Engineer: The target is the DUF4911 domain-containing protein from Calditerrivibrio nitroreducens: MTESSVKIKFIANRDQILYINSILDSYDGIGIMRTIDREKGYIAIYSTESQYEKVILLLKALKKEGIYIKDISVERSEDVDSW

The starting antibody Fv, numbered sequentially along each chain, is: VH: QVQLVQSGAEVKKPGASVKVSCKASGYSSDLYYDSWVRQAPGQGLEWMGWINPDLDIKSYNQKLQGRVTMTTDTSTSTAYMELRSLRSDDTAVYYCARDESGYRYIHDYWGQGTLVTVSS VL: DIVMTQSPDSLAVSLGERATINCKSSQSLYNSDYGNDRLTWYQQKPGQPPKLLIYWASKLASGVPDRFSGSGSGTDFTLTISSLQAEDVAVYYCQSTYSVDGTFGQGTKLEIK

Folding the sequences together gives this model.
Amino acid sequence: MTESSVKIKFIANRDQILYINSILDSYDGIGIMRTIDREKGYIAIYSTESQYEKVILLLKALKKEGIYIKDISVERSEDVDSW
Amino acid sequence: QVQLVQSGAEVKKPGASVKVSCKASGYSSDLYYDSWVRQAPGQGLEWMGWINPDLDIKSYNQKLQGRVTMTTDTSTSTAYMELRSLRSDDTAVYYCARDESGYRYIHDYWGQGTLVTVSS
Amino acid sequence: DIVMTQSPDSLAVSLGERATINCKSSQSLYNSDYGNDRLTWYQQKPGQPPKLLIYWASKLASGVPDRFSGSGSGTDFTLTISSLQAEDVAVYYCQSTYSVDGTFGQGTKLEIK
């Protein structure tokens, strides 16, 4: 495997998690969202080295729409379902 | 056009921290990134990380073992890179760079560099 | 991590002659969604910060003389200076822009023969 997973972590409001996921799902295969801690709003989106920039642009658009998204960090990752 | 001006050279002891500033003049798009790159004497370039303060998004080189923090003061258009728990092999020129294309690592603009010397 | 390997480590070329610098990545840098190779070339003259030369493997940055060109795809890339001039003495770096990690090659020193 020559392409690594890219983990995009952020904090969102609990009430908006389903909306964020529905928007992500409307794009063909750019990432898979995991809720790491529903009460704290800890979210990870697992993307790829070739697709993660599209996820960044999506998060930018959501922030401009007024969705609460904070502390975005991006890292190359081999771990799934961890913060 | 963007111009980047960095803070002056610093001498530090092992175990200390250093915080290098990078003041931008000229305004850029809302999808830009400030990047930090270092170069040890006589060595090549090493990326350290990037930040977009408007999006509140960042990424750090994992090889720095969580010792780096990048922040921005938007009121003064100044980016900061702090490197903690300094070692002698952190002696380097530290550059800030700006990526205006909307993509990381297309470094259109560079600061003049800040020499940080770590010695006992 | 993507590893970027340049060759040669140094070279000397006569004024007016062609200089060729190679860069090889440990994995393909081609992004099929954007249709380009995610590789950037920089020039660093002594005592100066790096300067952007070429992005996306072959696109010449603004203000860069057209004697500079980039070619290659996938894992193998080349920077060419068609007619070397004295001001081209520098160290040249490639950098992957494919991943979150922006890895540089080790650099290639170019001198006048």

Where does it sit?

Analyst: Heavy-chain CDR-H2 pairs backbone to backbone with the target's strand at Ile72 and Val74. The light chain covers the target's Glu49–Gln51 loop, and both chains meet the following helix. These structures are modeled, and every binding effect is a prediction, not a measurement.

Engineer: Our first reference is the starting design. Heavy-chain D54E lengthens a CDR-H2 residue with no steady target contact. Is that a better binder?

Analyst: No, it's predicted to be poorer. No reliable pose emerges, and the contacts don't explain why.

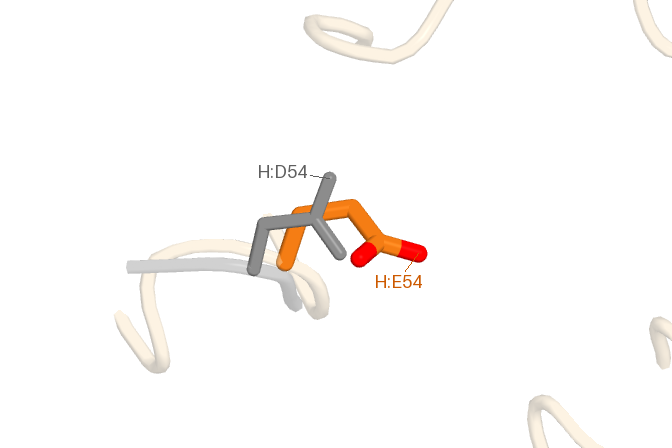
Heavy-chain D54E, with no target residue close enough to draw; close-ups show old side chains gray, new ones orange and target residues blue. Throughout, dashed lines are the polar contacts of just the one model drawn; some don't hold up in repeat predictions, and the text doesn't count them.

Engineer: Light-chain Val100, in CDR-L3, rests against the target's Val6, Tyr52 and Val74. Gain, loss or no change from V100P?

Analyst: A predicted loss, with no settled pose. Proline restricts the backbone, which may not suit this design.

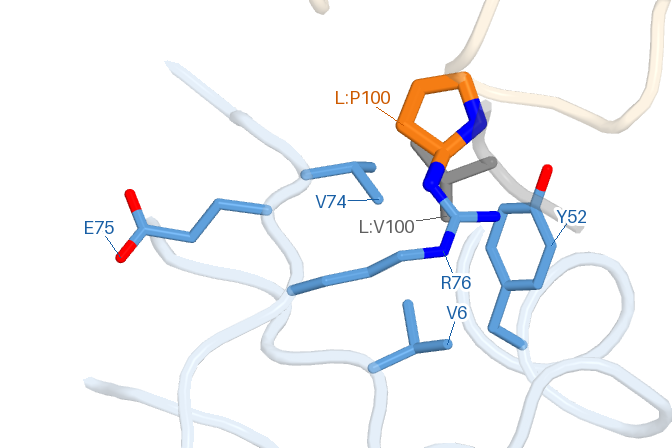
Light-chain V100P beside target Val6, Tyr52 and Val74.

Engineer: Next is heavy-chain I57A/R104P with light-chain Y98F. Ile57 contacts target Ile56, Ile72 and Val74. Arg104, in CDR-H3, hydrogen-bonds to Tyr52 and salt-bridges Glu53. Tyr98 hydrogen-bonds to Glu3 and lies against Glu49 and Ser50. How's binding affected?

Analyst: Positively, in the prediction, so this becomes the reference. Ala57 keeps only Ile72, Pro104 grazes Tyr52 and Glu53, and Phe98 keeps its packing without the hydrogen bond. Losing contacts doesn't explain a gain, and no single mutation can take credit.

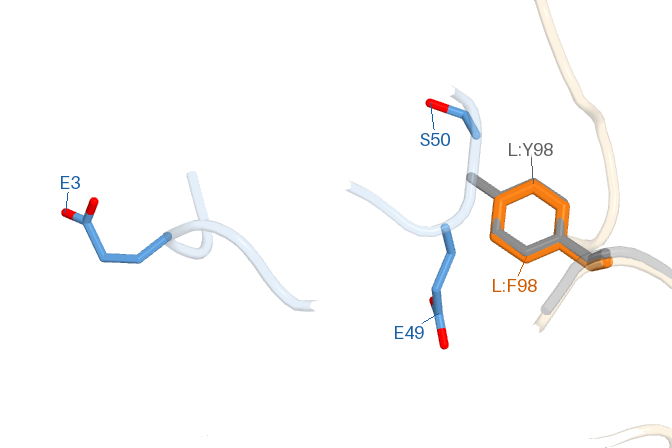
Light-chain Y98F beside target Glu3, Glu49 and Ser50.

Engineer: Light-chain Asp33, in CDR-L1, hydrogen-bonds to target Gln51 and salt-bridges Lys54. Does D33L beat the reference?

Analyst: No, its predicted binding is weaker. Leucine still touches Lys54 but makes neither polar bond, and hydrogen bonds to target Ser50 and Lys63 also disappear. This spot probably wants a carboxylate.

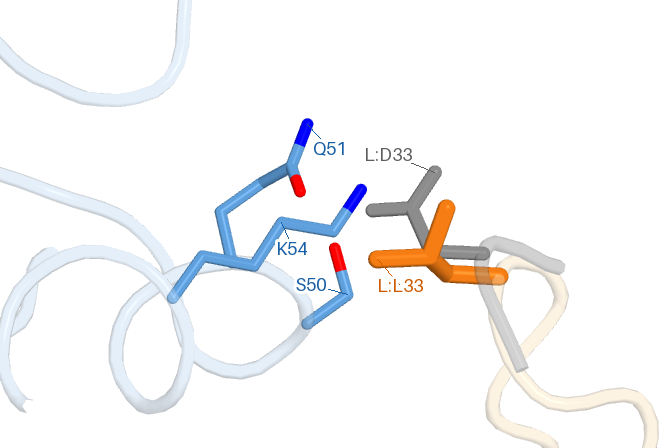
Light-chain D33L beside target Ser50, Gln51 and Lys54.

Engineer: Heavy-chain Tyr103 leans on target Glu53. Gain, loss or no change from Y103T?

Analyst: No predicted change, so the reference stays. Threonine hardly reaches Glu53, suggesting the ring's contact contributes little.

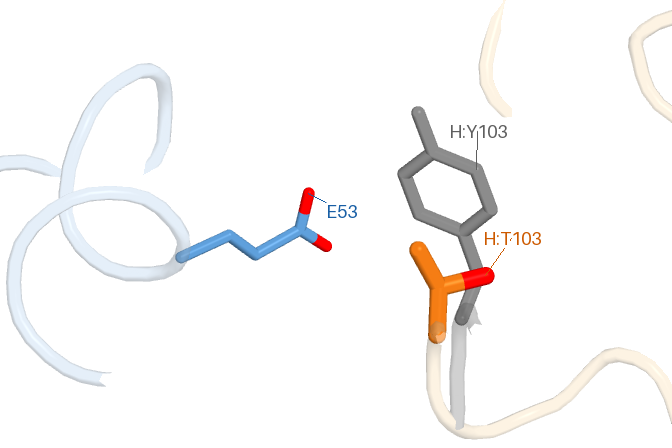
Heavy-chain Y103T beside target Glu53.

Engineer: Heavy-chain Asp30, in CDR-H1, has no stable target partner. How does D30N affect binding?

Analyst: Negatively, as modeled. Asparagine has no partner either, so contacts offer no explanation.

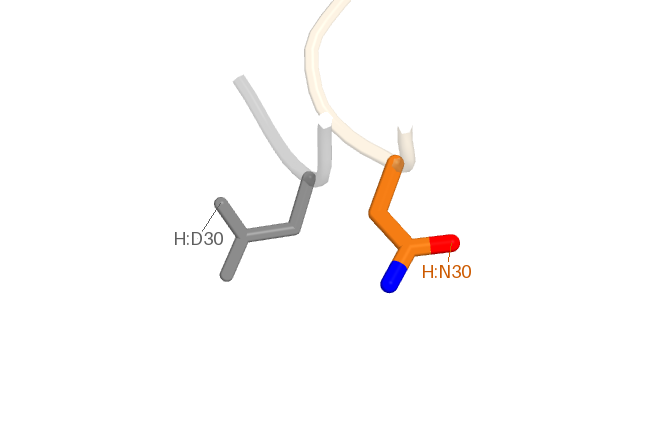
Heavy-chain D30N, with no target residue close enough to draw.

Engineer: Light-chain Asp101 salt-bridges target Arg76. Is the D101E version better?

Analyst: No, they're predicted to be on par, and we keep aspartate. Glutamate only brushes Arg76, so that bridge seems dispensable.

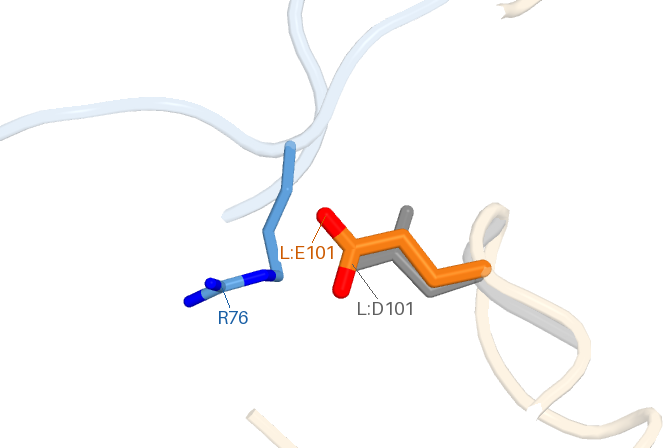
Light-chain D101E beside target Arg76.

Engineer: Now heavy-chain L55F/D56Y with light-chain D101G. Leu55 contacts target Lys60 and Lys63, Asp56 pairs with Ile72's backbone, and Asp101 bridges to Arg76. Gain, loss or no change?

Analyst: A large predicted loss, without a credible pose. Two rings may crowd the strand pairing, though glycine could also loosen CDR-L3.

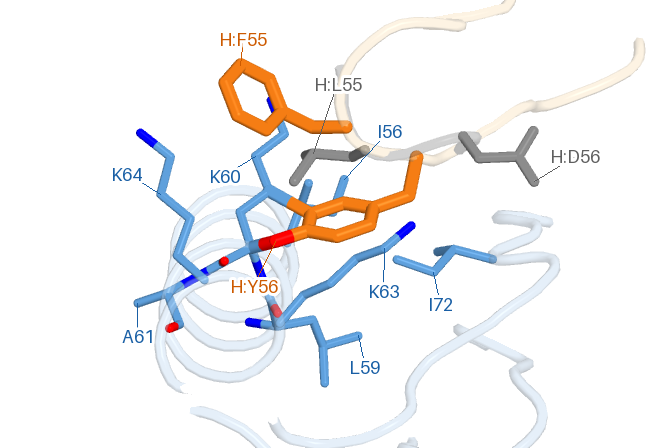
Heavy-chain L55F/D56Y near target Lys60, Lys63 and Ile72.

Engineer: Take heavy-chain A57T/Y103R with light-chain F98L. The old residues touch target Ile72, Glu53, and Glu49 with Ser50, respectively. How's binding affected?

Analyst: Very negatively, by prediction. The complex has no dependable pose, and this step can't separate the three mutations.

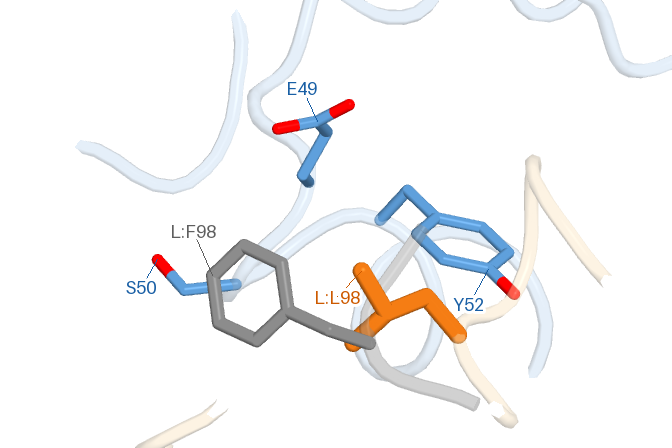
Light-chain F98L, overlaid on the reference pose, near target Glu49, Ser50 and Tyr52.

Engineer: Is light-chain F98L alone better, replacing the ring against target Glu49 and Ser50?

Analyst: No, it's expected to bind less well. Leucine keeps only Glu49, while light-chain Asn31 loses Ser50 and Ser99 packs less on Glu49. The ring probably helps seat both light-chain loops.

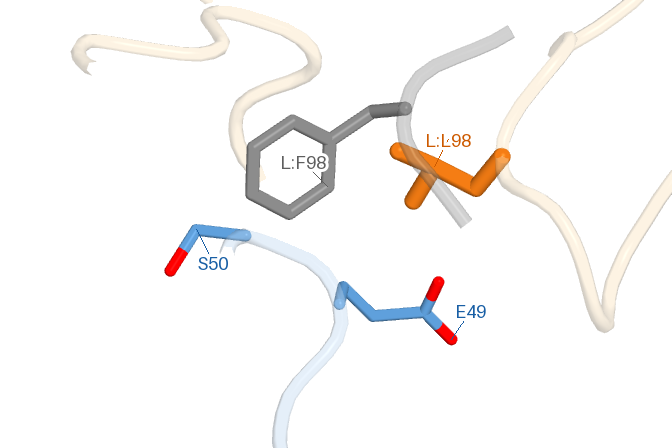
Light-chain F98L beside target Glu49 and Ser50.

Engineer: Next comes heavy-chain D54E/L55Y with light-chain D33Q. In this reference Asp54 salt-bridges target Lys60, Leu55 contacts Lys60 and Lys63, and Asp33 holds Gln51 and Lys54. Gain, loss or no change?

Analyst: A computed loss, with the pose uncertain. Removing the charge facing Lys54 may contribute, as may the added bulk near Lys60.

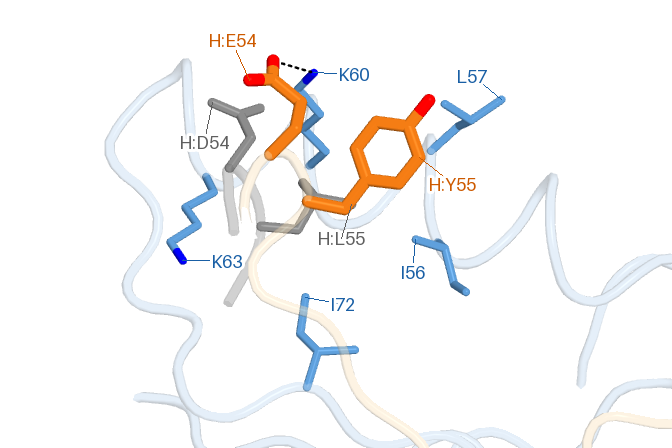
Heavy-chain D54E/L55Y near target Lys60, Lys63 and Ile72.

Engineer: In light-chain D33F/Y34M/S99T, Asp33 starts with those same partners, Tyr34 skims target Ser50, Glu53 and Lys54, and Ser99 hydrogen-bonds to Glu49. How's binding affected?

Analyst: Predicted binding falls sharply, and no clear pose remains. That fits a need for Asp33, without isolating it.

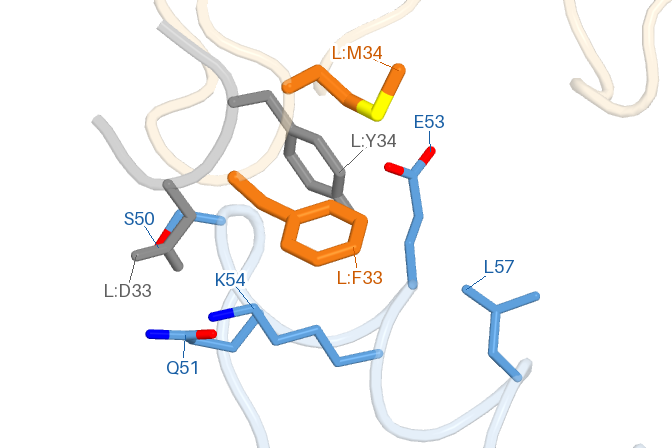
Light-chain D33F/Y34M near target Gln51, Glu53 and Lys54.

Engineer: Light-chain V100P returns on the current reference, where valine still contacts target Val6, Tyr52 and Val74. Is it better?

Analyst: Yes, it's the better predicted binder and our new reference. Proline keeps all three contacts and may stiffen the loop over this hydrophobic patch. Its opposite effect earlier suggests it depends on the third step's mutations.

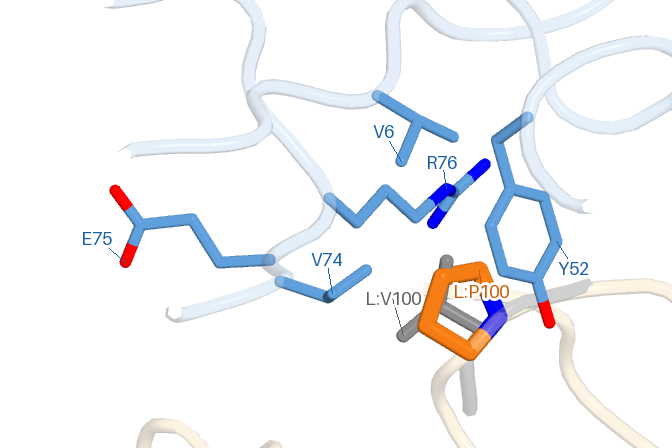
Light-chain V100P beside target Val6, Tyr52 and Val74.

Engineer: Consider heavy-chain D54E/S101G with light-chain F98Y. Asp54 bridges to target Lys60, Ser101 has no steady contact, and Phe98 touches Glu3, Glu49 and Ser50. Gain, loss or no change?

Analyst: A large loss in the prediction. Without a trustworthy pose, the cause is unclear.

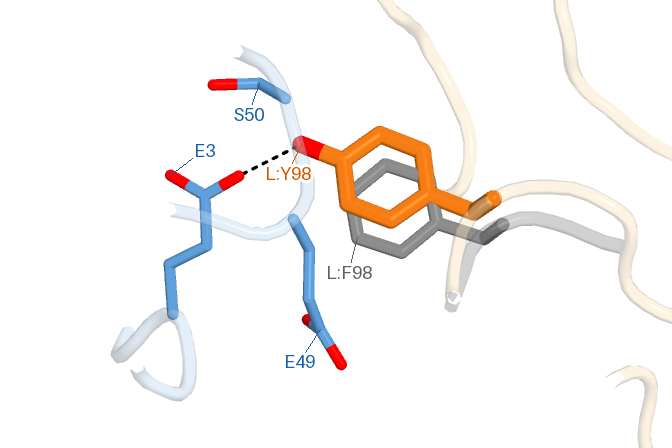
Light-chain F98Y near target Glu3, Glu49 and Ser50.

Engineer: How does heavy-chain D54E alone affect binding, given aspartate's bridge to target Lys60?

Analyst: Negatively, in the model. Glutamate keeps the bridge, so contacts don't account for it. The longer side chain may fit the loop less well.

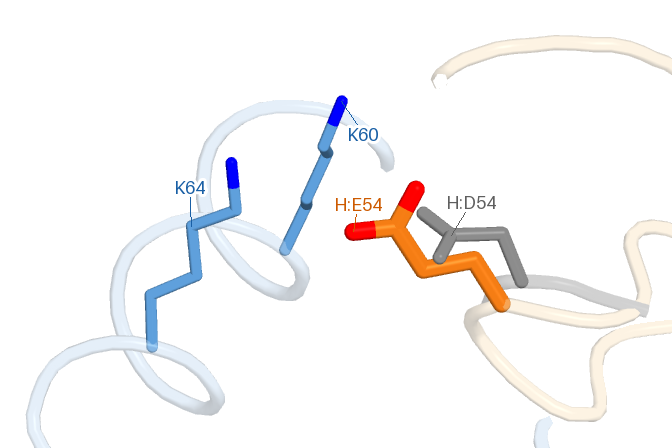
Heavy-chain D54E beside target Lys60 and Lys64.

Engineer: Now heavy-chain D54E/H107N with light-chain D101V. Asp54 has that bridge, His107 has no lasting target contact, and Asp101 now just grazes target Arg76. Better than the reference?

Analyst: No, predicted binding is on par, and the reference stands. Glu54 loses Lys60, while heavy-chain Asp30 gains a backbone hydrogen bond to it and light-chain Val101 lies against Arg76. The other mutations may offset D54E.

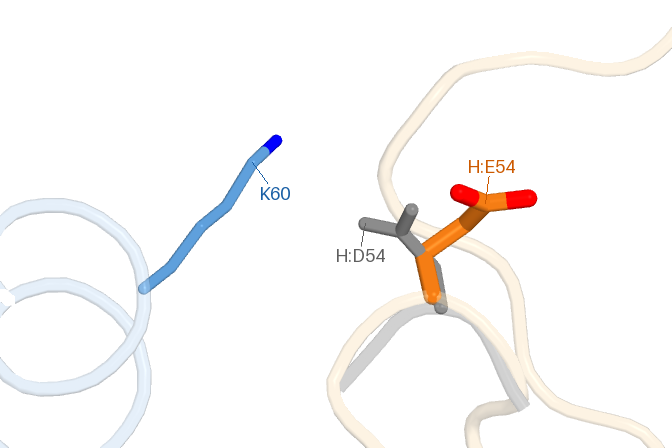
Heavy-chain D54E near target Lys60.

Engineer: Then heavy-chain L31D/D34I with light-chain F98Y. In CDR-H1, Leu31 hardly touches target Lys60 and Asp34 has no steady contact. Phe98 meets Glu3, Glu49 and Ser50. Gain, loss or no change?

Analyst: A predicted gain, and the reference takes all three. Asp31 salt-bridges Lys60, Tyr98 recovers its hydrogen bond to Glu3, and Ile34 stays off the target. Both polar bonds plausibly help, but neither is isolated, and F98Y also appeared in a losing combination.

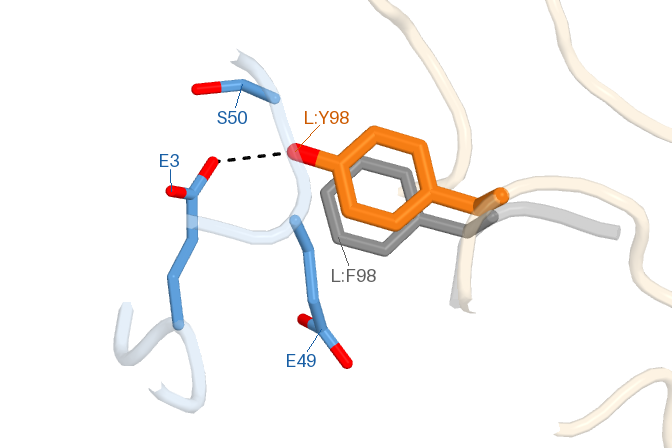
Light-chain F98Y beside target Glu3, Glu49 and Ser50.

Engineer: In heavy-chain D31G/A57W/K58E, Asp31 starts out bridging to target Lys60 and Ala57 touches Ile72. Lys58 salt-bridges Asp71 and pairs with the backbone of Ile72 and Val74. How's binding affected?

Analyst: Very negatively, as computed, with no convincing pose. Glycine can't bridge to Lys60, tryptophan may crowd the strand, and glutamate would likely repel Asp71. Their shares are unknown.

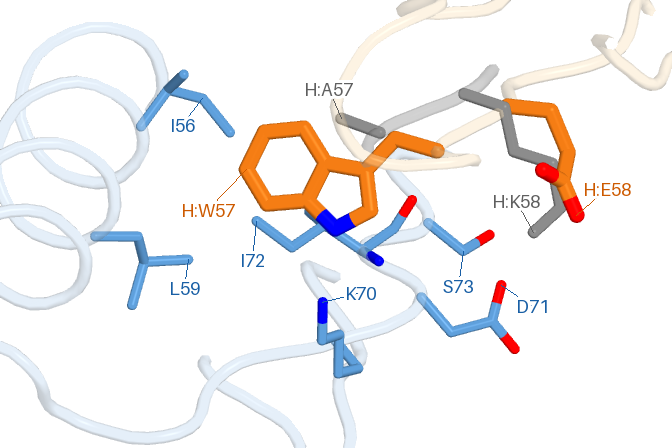
Heavy-chain A57W/K58E, overlaid on the reference pose, near target Ile56, Asp71 and Ile72.

Engineer: Which design is best overall?

Analyst: The one with heavy-chain L31D/D34I/I57A/R104P and light-chain V100P. It's predicted to bind far better than the start, with moderate confidence in its interface: VH: QVQLVQSGAEVKKPGASVKVSCKASGYSSDDYYISWVRQAPGQGLEWMGWINPDLDAKSYNQKLQGRVTMTTDTSTSTAYMELRSLRSDDTAVYYCARDESGYPYIHDYWGQGTLVTVSS VL: DIVMTQSPDSLAVSLGERATINCKSSQSLYNSDYGNDRLTWYQQKPGQPPKLLIYWASKLASGVPDRFSGSGSGTDFTLTISSLQAEDVAVYYCQSTYSPDGTFGQGTKLEIK

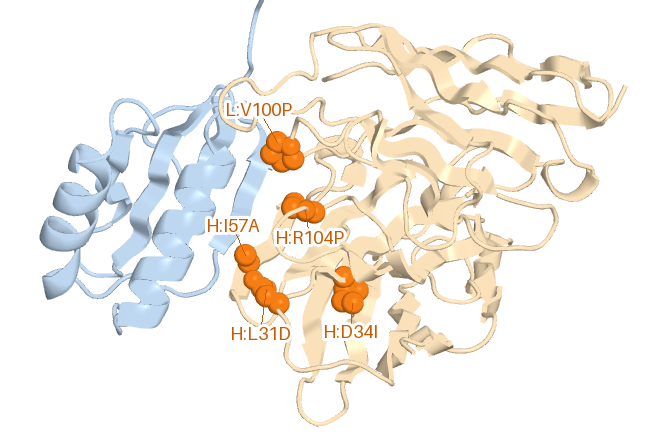
The final complex, target pale blue and binder pale orange, with side chains that differ from the start as orange spheres.

Engineer: What does this target want from a binder?

Analyst: The predictions favor heavy-chain residues 56 to 59 paired along the target's Ile72–Val74 strand, with a small residue at 57 and Lys58 facing Asp71. They favor aspartates toward the target's lysines: light-chain Asp33 for Lys54, and heavy-chain Asp54 and probably Asp31 for Lys60. Heavy-chain Asp30 is also worth keeping.

Light-chain position 98 prefers an aromatic ring against Glu49 and Ser50. Position 100 suits a compact hydrophobic residue over Val6, Tyr52 and Val74, with proline favored only in the later background. Light-chain 101 and heavy-chain 103 tolerate some change.

The predictions argue against neutralizing light-chain Asp33 or lengthening heavy-chain Asp54. They also caution against aromatics at heavy-chain 55 to 57 and charge reversal at 58, though that evidence comes only from combined mutations.